Side-chain swaps in an antibody Fv against methionyl-tRNA synthetase

Target, methionyl-tRNA synthetase: MSHSEVYKWFELYFPQYAGDKVETWFQNGKNSIRIRQKNHQEFIFTFNNEGNWRFETVESFMNGLRGGKK

Starting Fv, with each chain numbered sequentially: VH: EVQLVQSGAEVKKPGSSVKVSCKASGYTFSSYAISWVRQAPGQGLEWMGEIFISIDTTYYAQKFQGRVTITADESTSTAYMELSSLRSEDTAVYYCARKGRNGFELDYWGQGTLVTVSS VL: NFMLTQPHSVSESPGKTVTISCTRSSGSFRHSPLQWYQQRPGSAPTTVIYRGNKRPSGVPDRFSGSIDSSSNSASLTISGLKTEDEADYYCQSVDVDLKQKVFGGGTKLTVL

Backbone model:
């Protein structure tokens, strides 16, 4: 899925965080985008082809990547 | 308990307008979107539009663009659907339904409002 | 712009299994969430499946959903059929470009 298509799904799932609330967004790996809000909050939205998704803070995403149980 | 209670049945003439109300209770009204879906006698479900109340943003099906207006009043926890320039084919049961917070399912439905358009 | 096509009617005996199909006319189901609704006569619809295969609380596990990307179709499967399952069933998806919900034409299930 293209990252532009991932953003379209984010916008439709979470309109309260999209539109005029978004300063900018960028790629965050396969099927994943990072969204910077005008209020300086940042989120990761990941969407797969089966309609499953994950929407989380950058901190939560980074904790998952470390894989540690610390 | 989540409830959506709609206004009563209406009989309208062609060319007029109808405004159907949907009063919500049992949850935080502004936190959930409200869809409007109609069903003509013996026919299937047809999505008309949806309002995201907290951001005052409304999406309409292309078929109804320009004829339907969907609004909400947070002070009364009531959503409205107004359909103008009525024709006989607009005879249907009109439902309001709450969109799930994190999905596209319509999880609670009003009882429906029959609108009959006849000359 | 797509349509969802369902068989007009299906029937089966109590205790048996029925499958109701929902076929998308263009584009892929891979990119669209899918819901199933049950509507008994004289009643508003209720959700029996959302996001392709998930059941809301209170829906029996004999209701299941699946998506077959190779045939671009979705299926609602009802096992152990009961007379109370006699209803109309609608699939529903989303057009992400038009920001619209799309319903299938509906399937009348008769339990004989």
């Amino acid at each position: 899925m293209s990252h532009s298509e991932v953003y379209k799904w984010f916008e439709l799932y979470f309109p309260q965080y999209a539109g005029d609330k978004v300063e900018t967004w960028f790629q965050n790996g396969k099927n994943s985008i990072r969204i910077r809000q005008k209020n300086h909050q940042e989120f990761i939205f990941t969407f797969n082809n089966e309609g499953n998704w994950r929407f989380e803070t950058v901190e939560s995403f980074m904790n998952g990547l470390r894989g540690g149980k610390k | 308990e989540v409830q959506l209670v709609q206004s009563g049945a209406e009989v309208k003439k062609p060319g007029s307008s109808v405004k159907v109300s949907c009063k919500a209770s049992g949850y935080t009204f502004s936190s959930y979107a409200i869809s409007w879906v109609r069903q003509a006698p013996g026919q299937g479900l047809e999505w008309m539009g949806e309002i995201f109340i907290s951001i005052d943003t409304t999406y309409y099906a292309q078929k109804f663009q320009g004829r339907v207006t969907i609004t909400a009043d947070e002070s009364t926890s009531t959503a409205y659907m107004e359909l103008s320039s009525l024709r006989s084919e607009d005879t249907a049961v009109y439902y309001c339904a709450r969109k799930g917070r994190n999905g596209f399912e319509l999880d609670y439905w009003g009882q429906g409002t029959l609108v009959t358009v006849s000359s | 712009n797509f349509m969802l096509t369902q068989p007009h009617s299906v029937s089966e005996s109590p205790g048996k299994t029925v499958t109701i199909s929902c076929t998308r006319s263009s584009g892929s189901f891979r990119h669209s969430p899918l819901q199933w609704y049950q509507q008994r006569p004289g009643s508003a619809p209720t959700t029996v499946i959302y996001r392709g295969n998930k059941r809301p609380s209170g829906v029996p596990d004999r209701f299941s959903g699946s998506i077959d990307s190779s045939s671009n179709s979705a299926s609602l499967t009802i096992s152990g059929l009961k007379t109370e399952d006699e209803a109309d069933y609608y699939c529903q998806s989303v057009d992400v470009d038009l920001k619209q919900k799309v319903f299938g034409g509906g399937t009348k299930l008769t339990v004989l």

All structures and binding effects described here came from a predictive model, and none was measured at the bench.

1. The first mutant combined heavy Phe52 to Ser with light Lys99 to His, and it was predicted to bind worse than the start. Heavy Phe52 had rested against target Pro15, while light Lys99 had formed a salt bridge with target Glu11 and touched Leu12. The model could not place the mutant reliably, so lost packing and lost charge were only plausible causes. The start remained the incumbent.

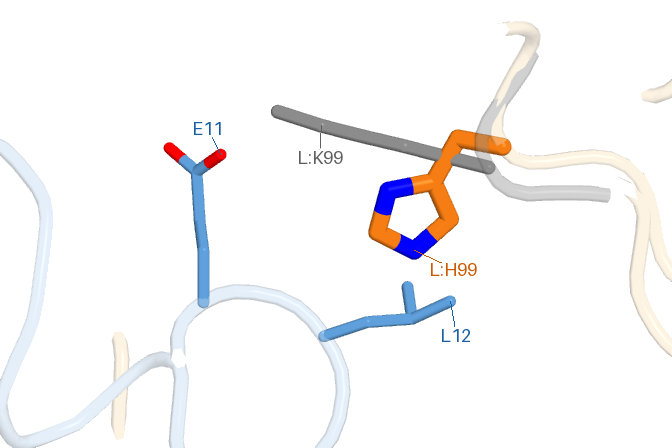
Light Lys99 to His, laid onto the earlier pose, with the old side chain gray, the new one orange and target Glu11 and Leu12 blue. Only one of the repeated predictions is pictured each time, with dashes for its possible hydrogen bonds; the text goes by what most predictions agree on, which may be fewer bonds.

2. Light His31 to Tyr ranked better and became the incumbent. Histidine had reached only target Met1, whereas tyrosine kept that contact and added Phe47 and Gly51. The larger aromatic ring probably covered nonpolar surface that histidine had left exposed.

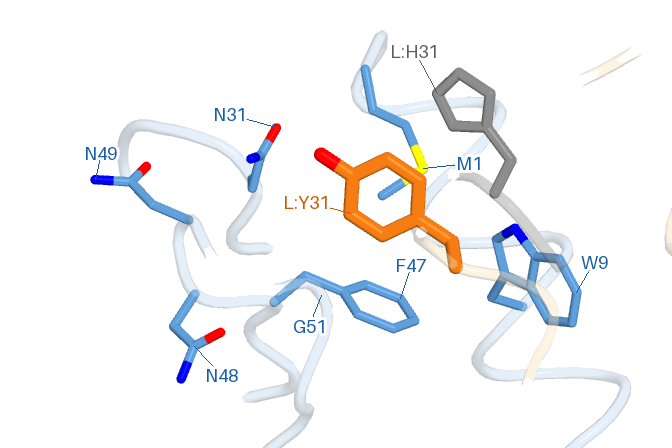
Light His31 to Tyr among target residues including Met1, Phe47 and Gly51.

3. For light Asp95 to Glu, the predicted effect was strongly negative. The aspartate had no steady contact with the target and the mutant's placement was uncertain, so contacts did not explain the result. Since the charge was unchanged, the extra methylene may have disturbed the shape of CDR-L3, which carried several contact residues.

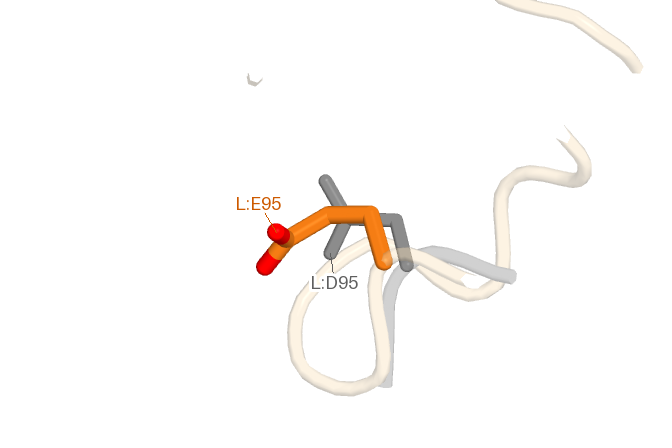
Light Asp95 to Glu, with no target residue near enough to be drawn.

4. Heavy Phe52 to Asn together with heavy Thr57 to Ile scored above the incumbent, and both swaps were carried forward. Asparagine only grazed target Pro15, where phenylalanine had made fuller contact, and neither residue at heavy position 57 engaged the target steadily. The contacts offered no clear reason for the gain, and this mutant could not separate the two swaps.

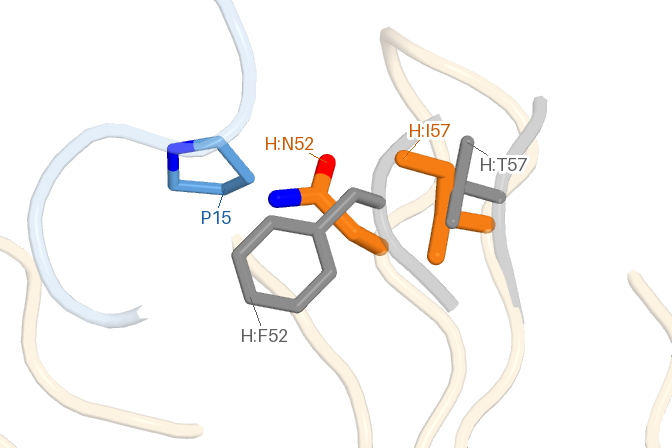
Heavy Phe52 to Asn and heavy Thr57 to Ile, shown with target Pro15.

5. Pairing heavy Phe104 to Leu with light Arg30 to Tyr was predicted to be very harmful. Phenylalanine had lain against target Trp9, Leu12 and Tyr13, and leucine no longer reached Trp9. Light Arg30 by now made a hydrogen bond to the backbone of target Asn49, as did tyrosine, which also leaned on that residue. The lost aromatic contact looked the likelier cause, although the pairing left that unproven.

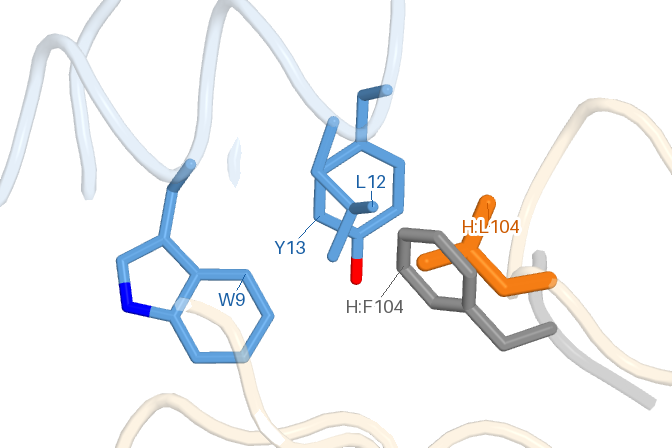
Heavy Phe104 to Leu beside target Trp9, Leu12 and Tyr13.

6. Light Arg30 to Asp plus light Lys99 to Leu ranked far worse. The arginine had bonded to the backbone of target Asn49, and the lysine had paired with target Glu11 while touching Leu12. No dependable complex emerged for the mutant. Leucine cannot form a salt bridge, and aspartate is short and cannot donate a hydrogen bond when charged, so either swap could have contributed.

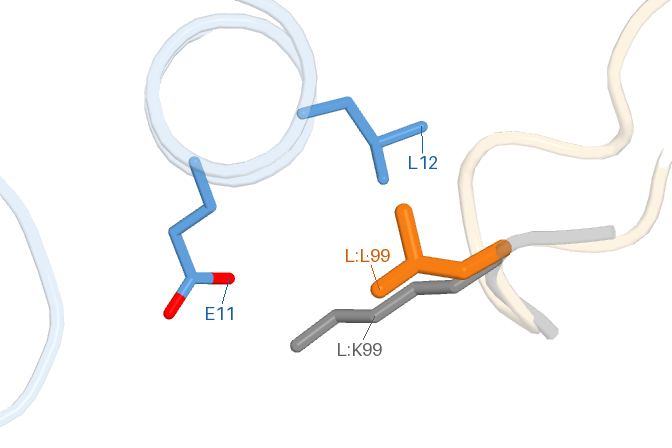
Light Lys99 to Leu, laid onto the earlier pose, with target Glu11 and Leu12.

7. With light Ser32 to Phe and light Val96 to Trp, the Fv was predicted to bind far worse. Both original residues had touched target Trp9, and the valine had also met Lys8 and Leu12. The new contacts could not be trusted, but two bulky rings in place of small side chains may well have crowded the target helix.

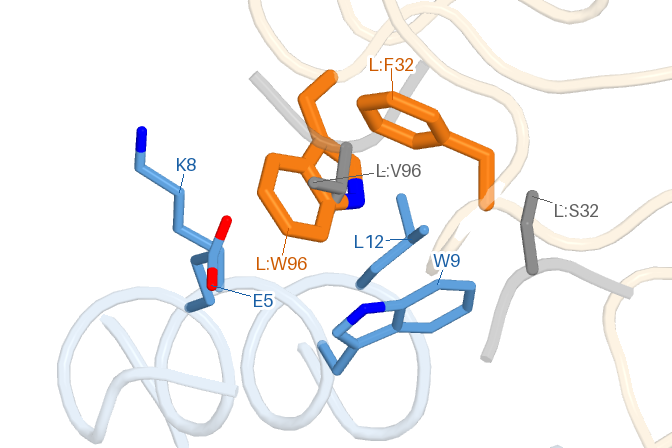
Light Val96 to Trp and light Ser32 to Phe near target Glu5, Lys8, Trp9 and Leu12.

8. Light Val96 to Tyr, made alone, scored far below the incumbent. Valine's fit against target Lys8, Trp9 and Leu12 gave way to an uncertain binding arrangement. An aromatic ring here was enough to cause a large predicted loss without any change at light Ser32, which suggested that space was tight.

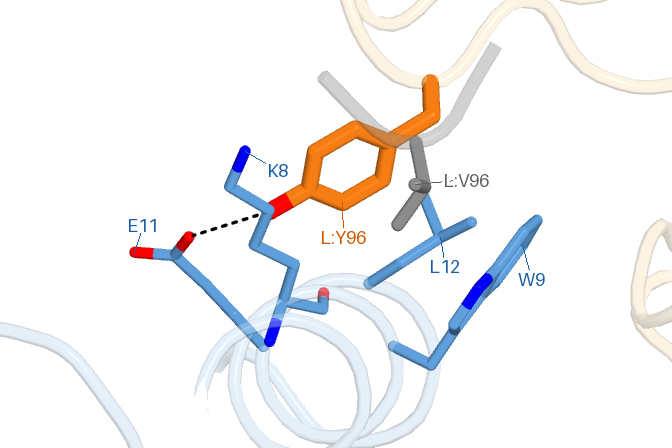
Light Val96 to Tyr with target Lys8, Trp9, Glu11 and Leu12.

9. Heavy Ile55 to Tyr and light Asp95 to Trp together had a large negative predicted effect. The isoleucine had covered target Pro15 and Gln16, while the aspartate had no stable partner on the target. The model did not settle on a placement for the mutant. Tyrosine may have fitted poorly, or tryptophan may have distorted CDR-L3 at a position where even glutamate had been costly.

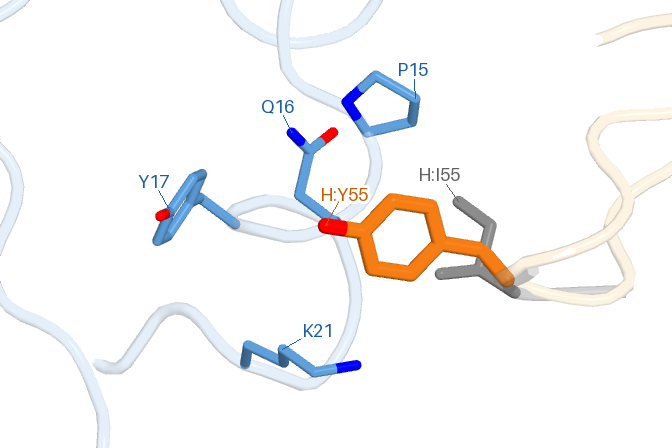
Heavy Ile55 to Tyr, laid onto the earlier pose, with target Pro15, Gln16, Tyr17 and Lys21.

10. Light Arg30 to Trp was predicted to be harmless, ranking about level with the incumbent, and was not kept. The hydrogen bond to the backbone of target Asn49 was replaced by packing against the same residue. One interaction apparently compensated for the other, so a positive charge did not seem essential here.

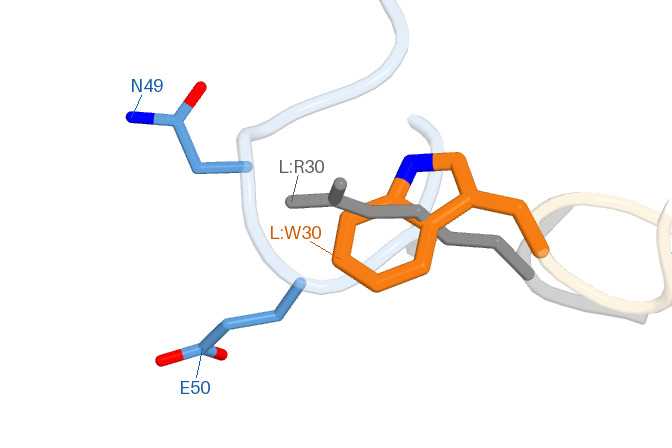
Light Arg30 to Trp next to target Asn49 and Glu50.

11. The swap of light Val96 to Leu ranked far worse. Leucine still met target Lys8 and Trp9 but lost Leu12. Both side chains are hydrophobic, but valine branches right next to the backbone and leucine one carbon farther out. Together with the aromatic swaps, this suggested that the site needed a compact shape as well as a nonpolar surface.

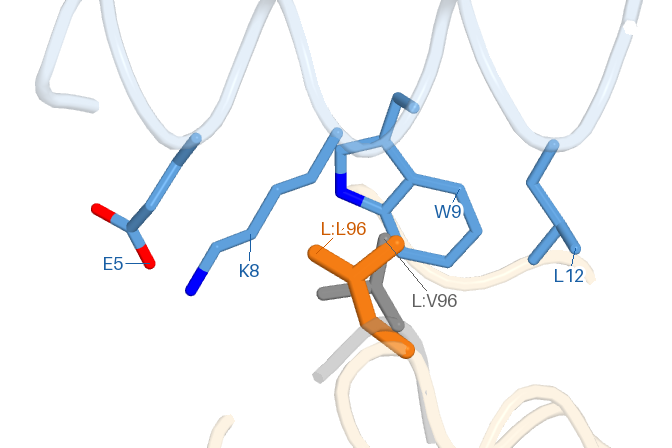
Light Val96 to Leu with target Glu5, Lys8, Trp9 and Leu12.

12. Light Lys99 to Asn was predicted to bind much worse. Lysine had offered a charged tip to target Glu11 and a long hydrocarbon stem that could lie along Leu12. The mutant's geometry was unresolved, but a short, neutral amide would probably do neither job well. This single swap showed that the position mattered independently of the partners in mutants 1 and 6.

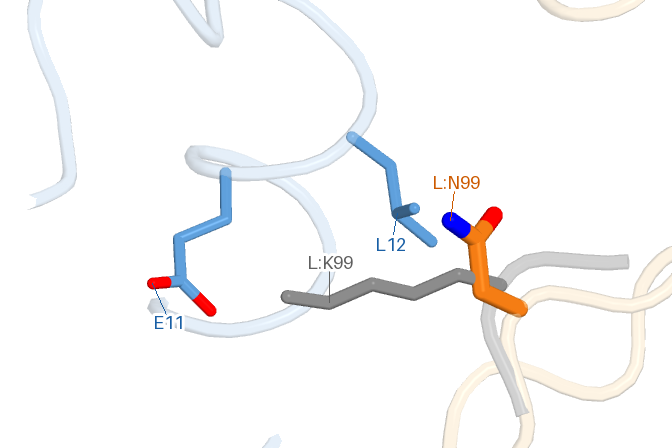
Light Lys99 to Asn near target Glu11 and Leu12.

13. Light Tyr31 to Phe combined with light Gly52 to Val was predicted to be helpful, giving a new incumbent. Phenylalanine retained the contacts with target Met1, Phe47 and Gly51, but lacked a hydrogen bond to target Asn31 that tyrosine had by then acquired. Light position 52 made no steady target contact before or after, and light Ser32 lost its contact with target Trp9. The hydroxyl therefore seemed dispensable, but the contacts did not explain the gain or assign it to either swap.

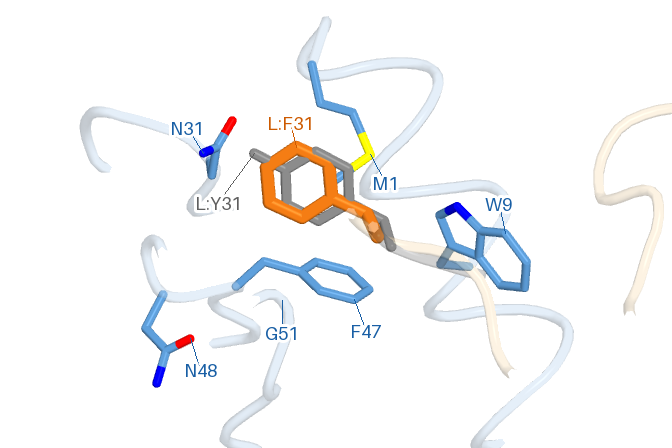
Light Tyr31 to Phe among target residues including Met1, Asn31, Phe47 and Gly51.

14. Heavy Asn52 to Phe, which restored the starting residue, scored below the incumbent. The ring sat against target Pro15 again, where asparagine had only brushed it, so the fuller contact did not account for the outcome. The comparison did isolate a preference for asparagine in this background, perhaps through its effect on CDR-H2 itself.

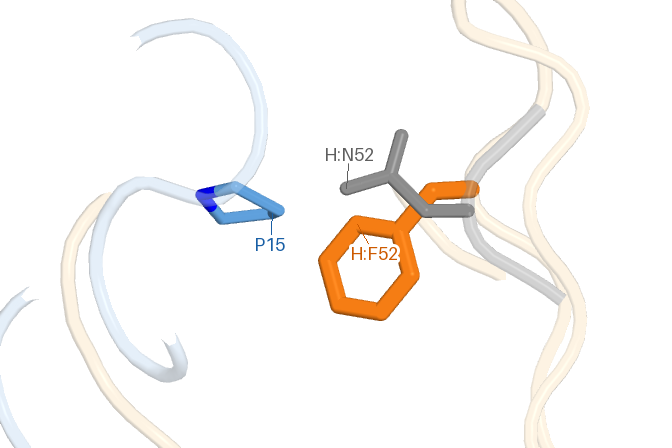
Heavy Asn52 to Phe beside target Pro15.

15. The predicted effect of light Pro33 to Arg with light Val96 to Ile was strongly negative. Arginine gave up proline's contact with target Trp9 and formed hydrogen bonds to target Tyr13 and the Gly51 backbone. Isoleucine kept valine's partners and added target Glu5, while heavy Asn102 lost touch with target Trp53. The new interactions apparently could not repay the disturbance around the two tryptophans, though neither swap could be blamed alone.

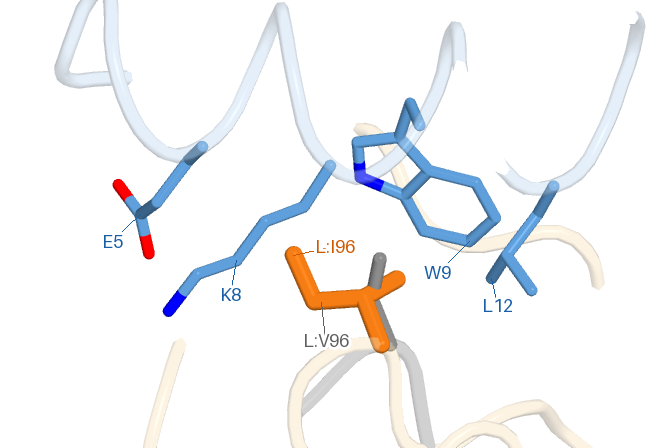
Light Val96 to Ile with target Glu5, Lys8, Trp9 and Leu12.

16. A mutant carrying heavy Gly103 to Ala and light Pro33 to Tyr ranked far worse. Alanine lost glycine's faint contact with target Tyr13, while the new tyrosine kept proline's contact with Trp9 and added Tyr13. Light Phe31 also reached target Trp9, but heavy Asn102 again parted from target Trp53. Glycine and proline both have unusual backbone preferences, so altered loop shapes may have outweighed the added contacts.

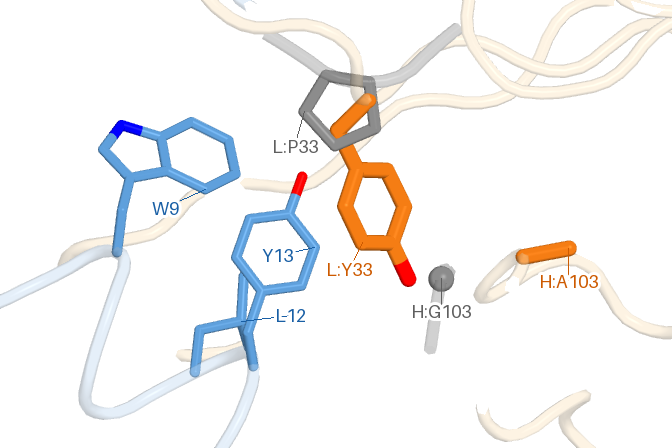
Light Pro33 to Tyr and heavy Gly103 to Ala near target Trp9, Leu12 and Tyr13.

17. Heavy Phe104 to Ile was predicted to be very harmful. Like leucine in mutant 5, isoleucine held on to target Leu12 and Tyr13 but missed Trp9. In addition, light Val94 lost target Trp9 and heavy Asn102 lost target Trp53. With no second swap involved, this suggested that the ring both spanned the hydrophobic patch and helped seat neighboring residues.

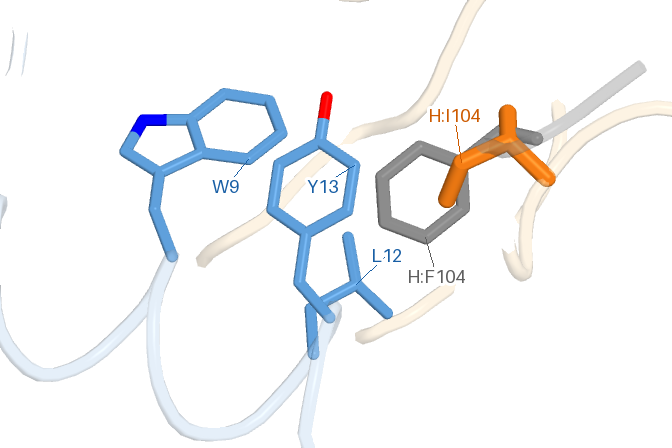
Heavy Phe104 to Ile beside target Trp9, Leu12 and Tyr13.

18. Heavy Ile57 to Thr along with light Val94 to Thr scored far below the incumbent. The isoleucine had by this stage made a marginal contact with target Pro15, which threonine lacked. At light position 94, threonine still touched target Trp9 as valine had. The contacts changed too little to explain so large a drop, though a hydroxyl placed in nonpolar surroundings could have been costly at either site.

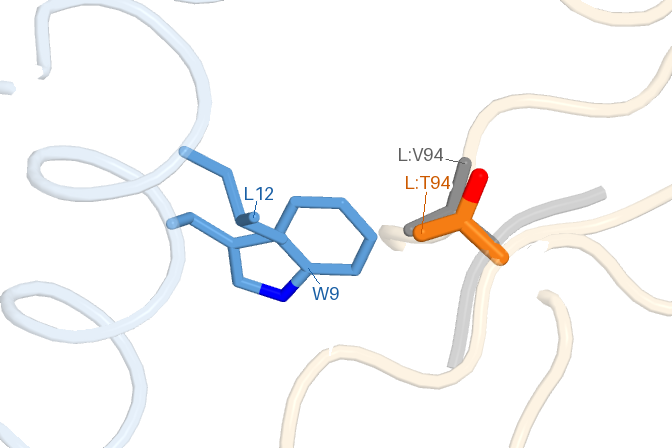
Light Val94 to Thr with target Trp9 and Leu12.

The best design overall was mutant 13, which was predicted to bind far better than the start. Its net changes were heavy Phe52 to Asn, heavy Thr57 to Ile, light His31 to Phe (by way of Tyr) and light Gly52 to Val, and its interface was modelled with confidence.

Final Fv: VH: EVQLVQSGAEVKKPGSSVKVSCKASGYTFSSYAISWVRQAPGQGLEWMGEINISIDITYYAQKFQGRVTITADESTSTAYMELSSLRSEDTAVYYCARKGRNGFELDYWGQGTLVTVSS VL: NFMLTQPHSVSESPGKTVTISCTRSSGSFRFSPLQWYQQRPGSAPTTVIYRVNKRPSGVPDRFSGSIDSSSNSASLTISGLKTEDEADYYCQSVDVDLKQKVFGGGTKLTVL

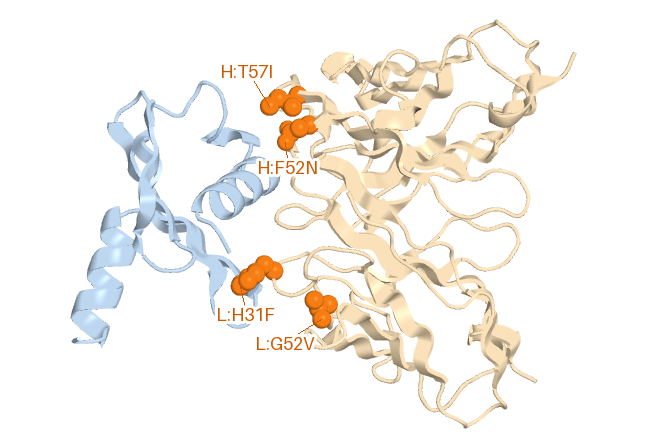
The whole final complex, with the target pale blue, the binder pale orange and the side chains that differ from the start as orange spheres.

Taken together, the predictions favored a closely fitted, mostly nonpolar surface against the target helix bearing Trp9, Leu12 and Tyr13. That meant an aromatic ring at heavy Phe104 and a compact branched side chain at light Val96. Light Pro33 and Val94 also lined target Trp9, although each was changed only in double mutants. A second patch, target Met1, Phe47 and Gly51, favored Phe or Tyr over His at light position 31.

Around that core, heavy Ile55 covered target Pro15 and Gln16, heavy Asn102 met target Trp53, and light Asp97 formed a salt bridge with target Lys8; the latter two binder residues were never swapped. The predictions favored lysine at light position 99, though in the final model it touched target Leu12 without the earlier salt bridge to Glu11. They preferred Asn to Phe at heavy position 52 and accepted either Arg or Trp at light position 30.

The swaps to avoid, by these predictions, were aliphatic replacements for heavy Phe104, leucine or aromatic rings at light Val96, and shorter, neutral replacements for light Lys99. Light Asp95 was also best left alone despite having no steady target contact. Added contacts were a poor guide on their own, since several mutants gained them and still ranked worse.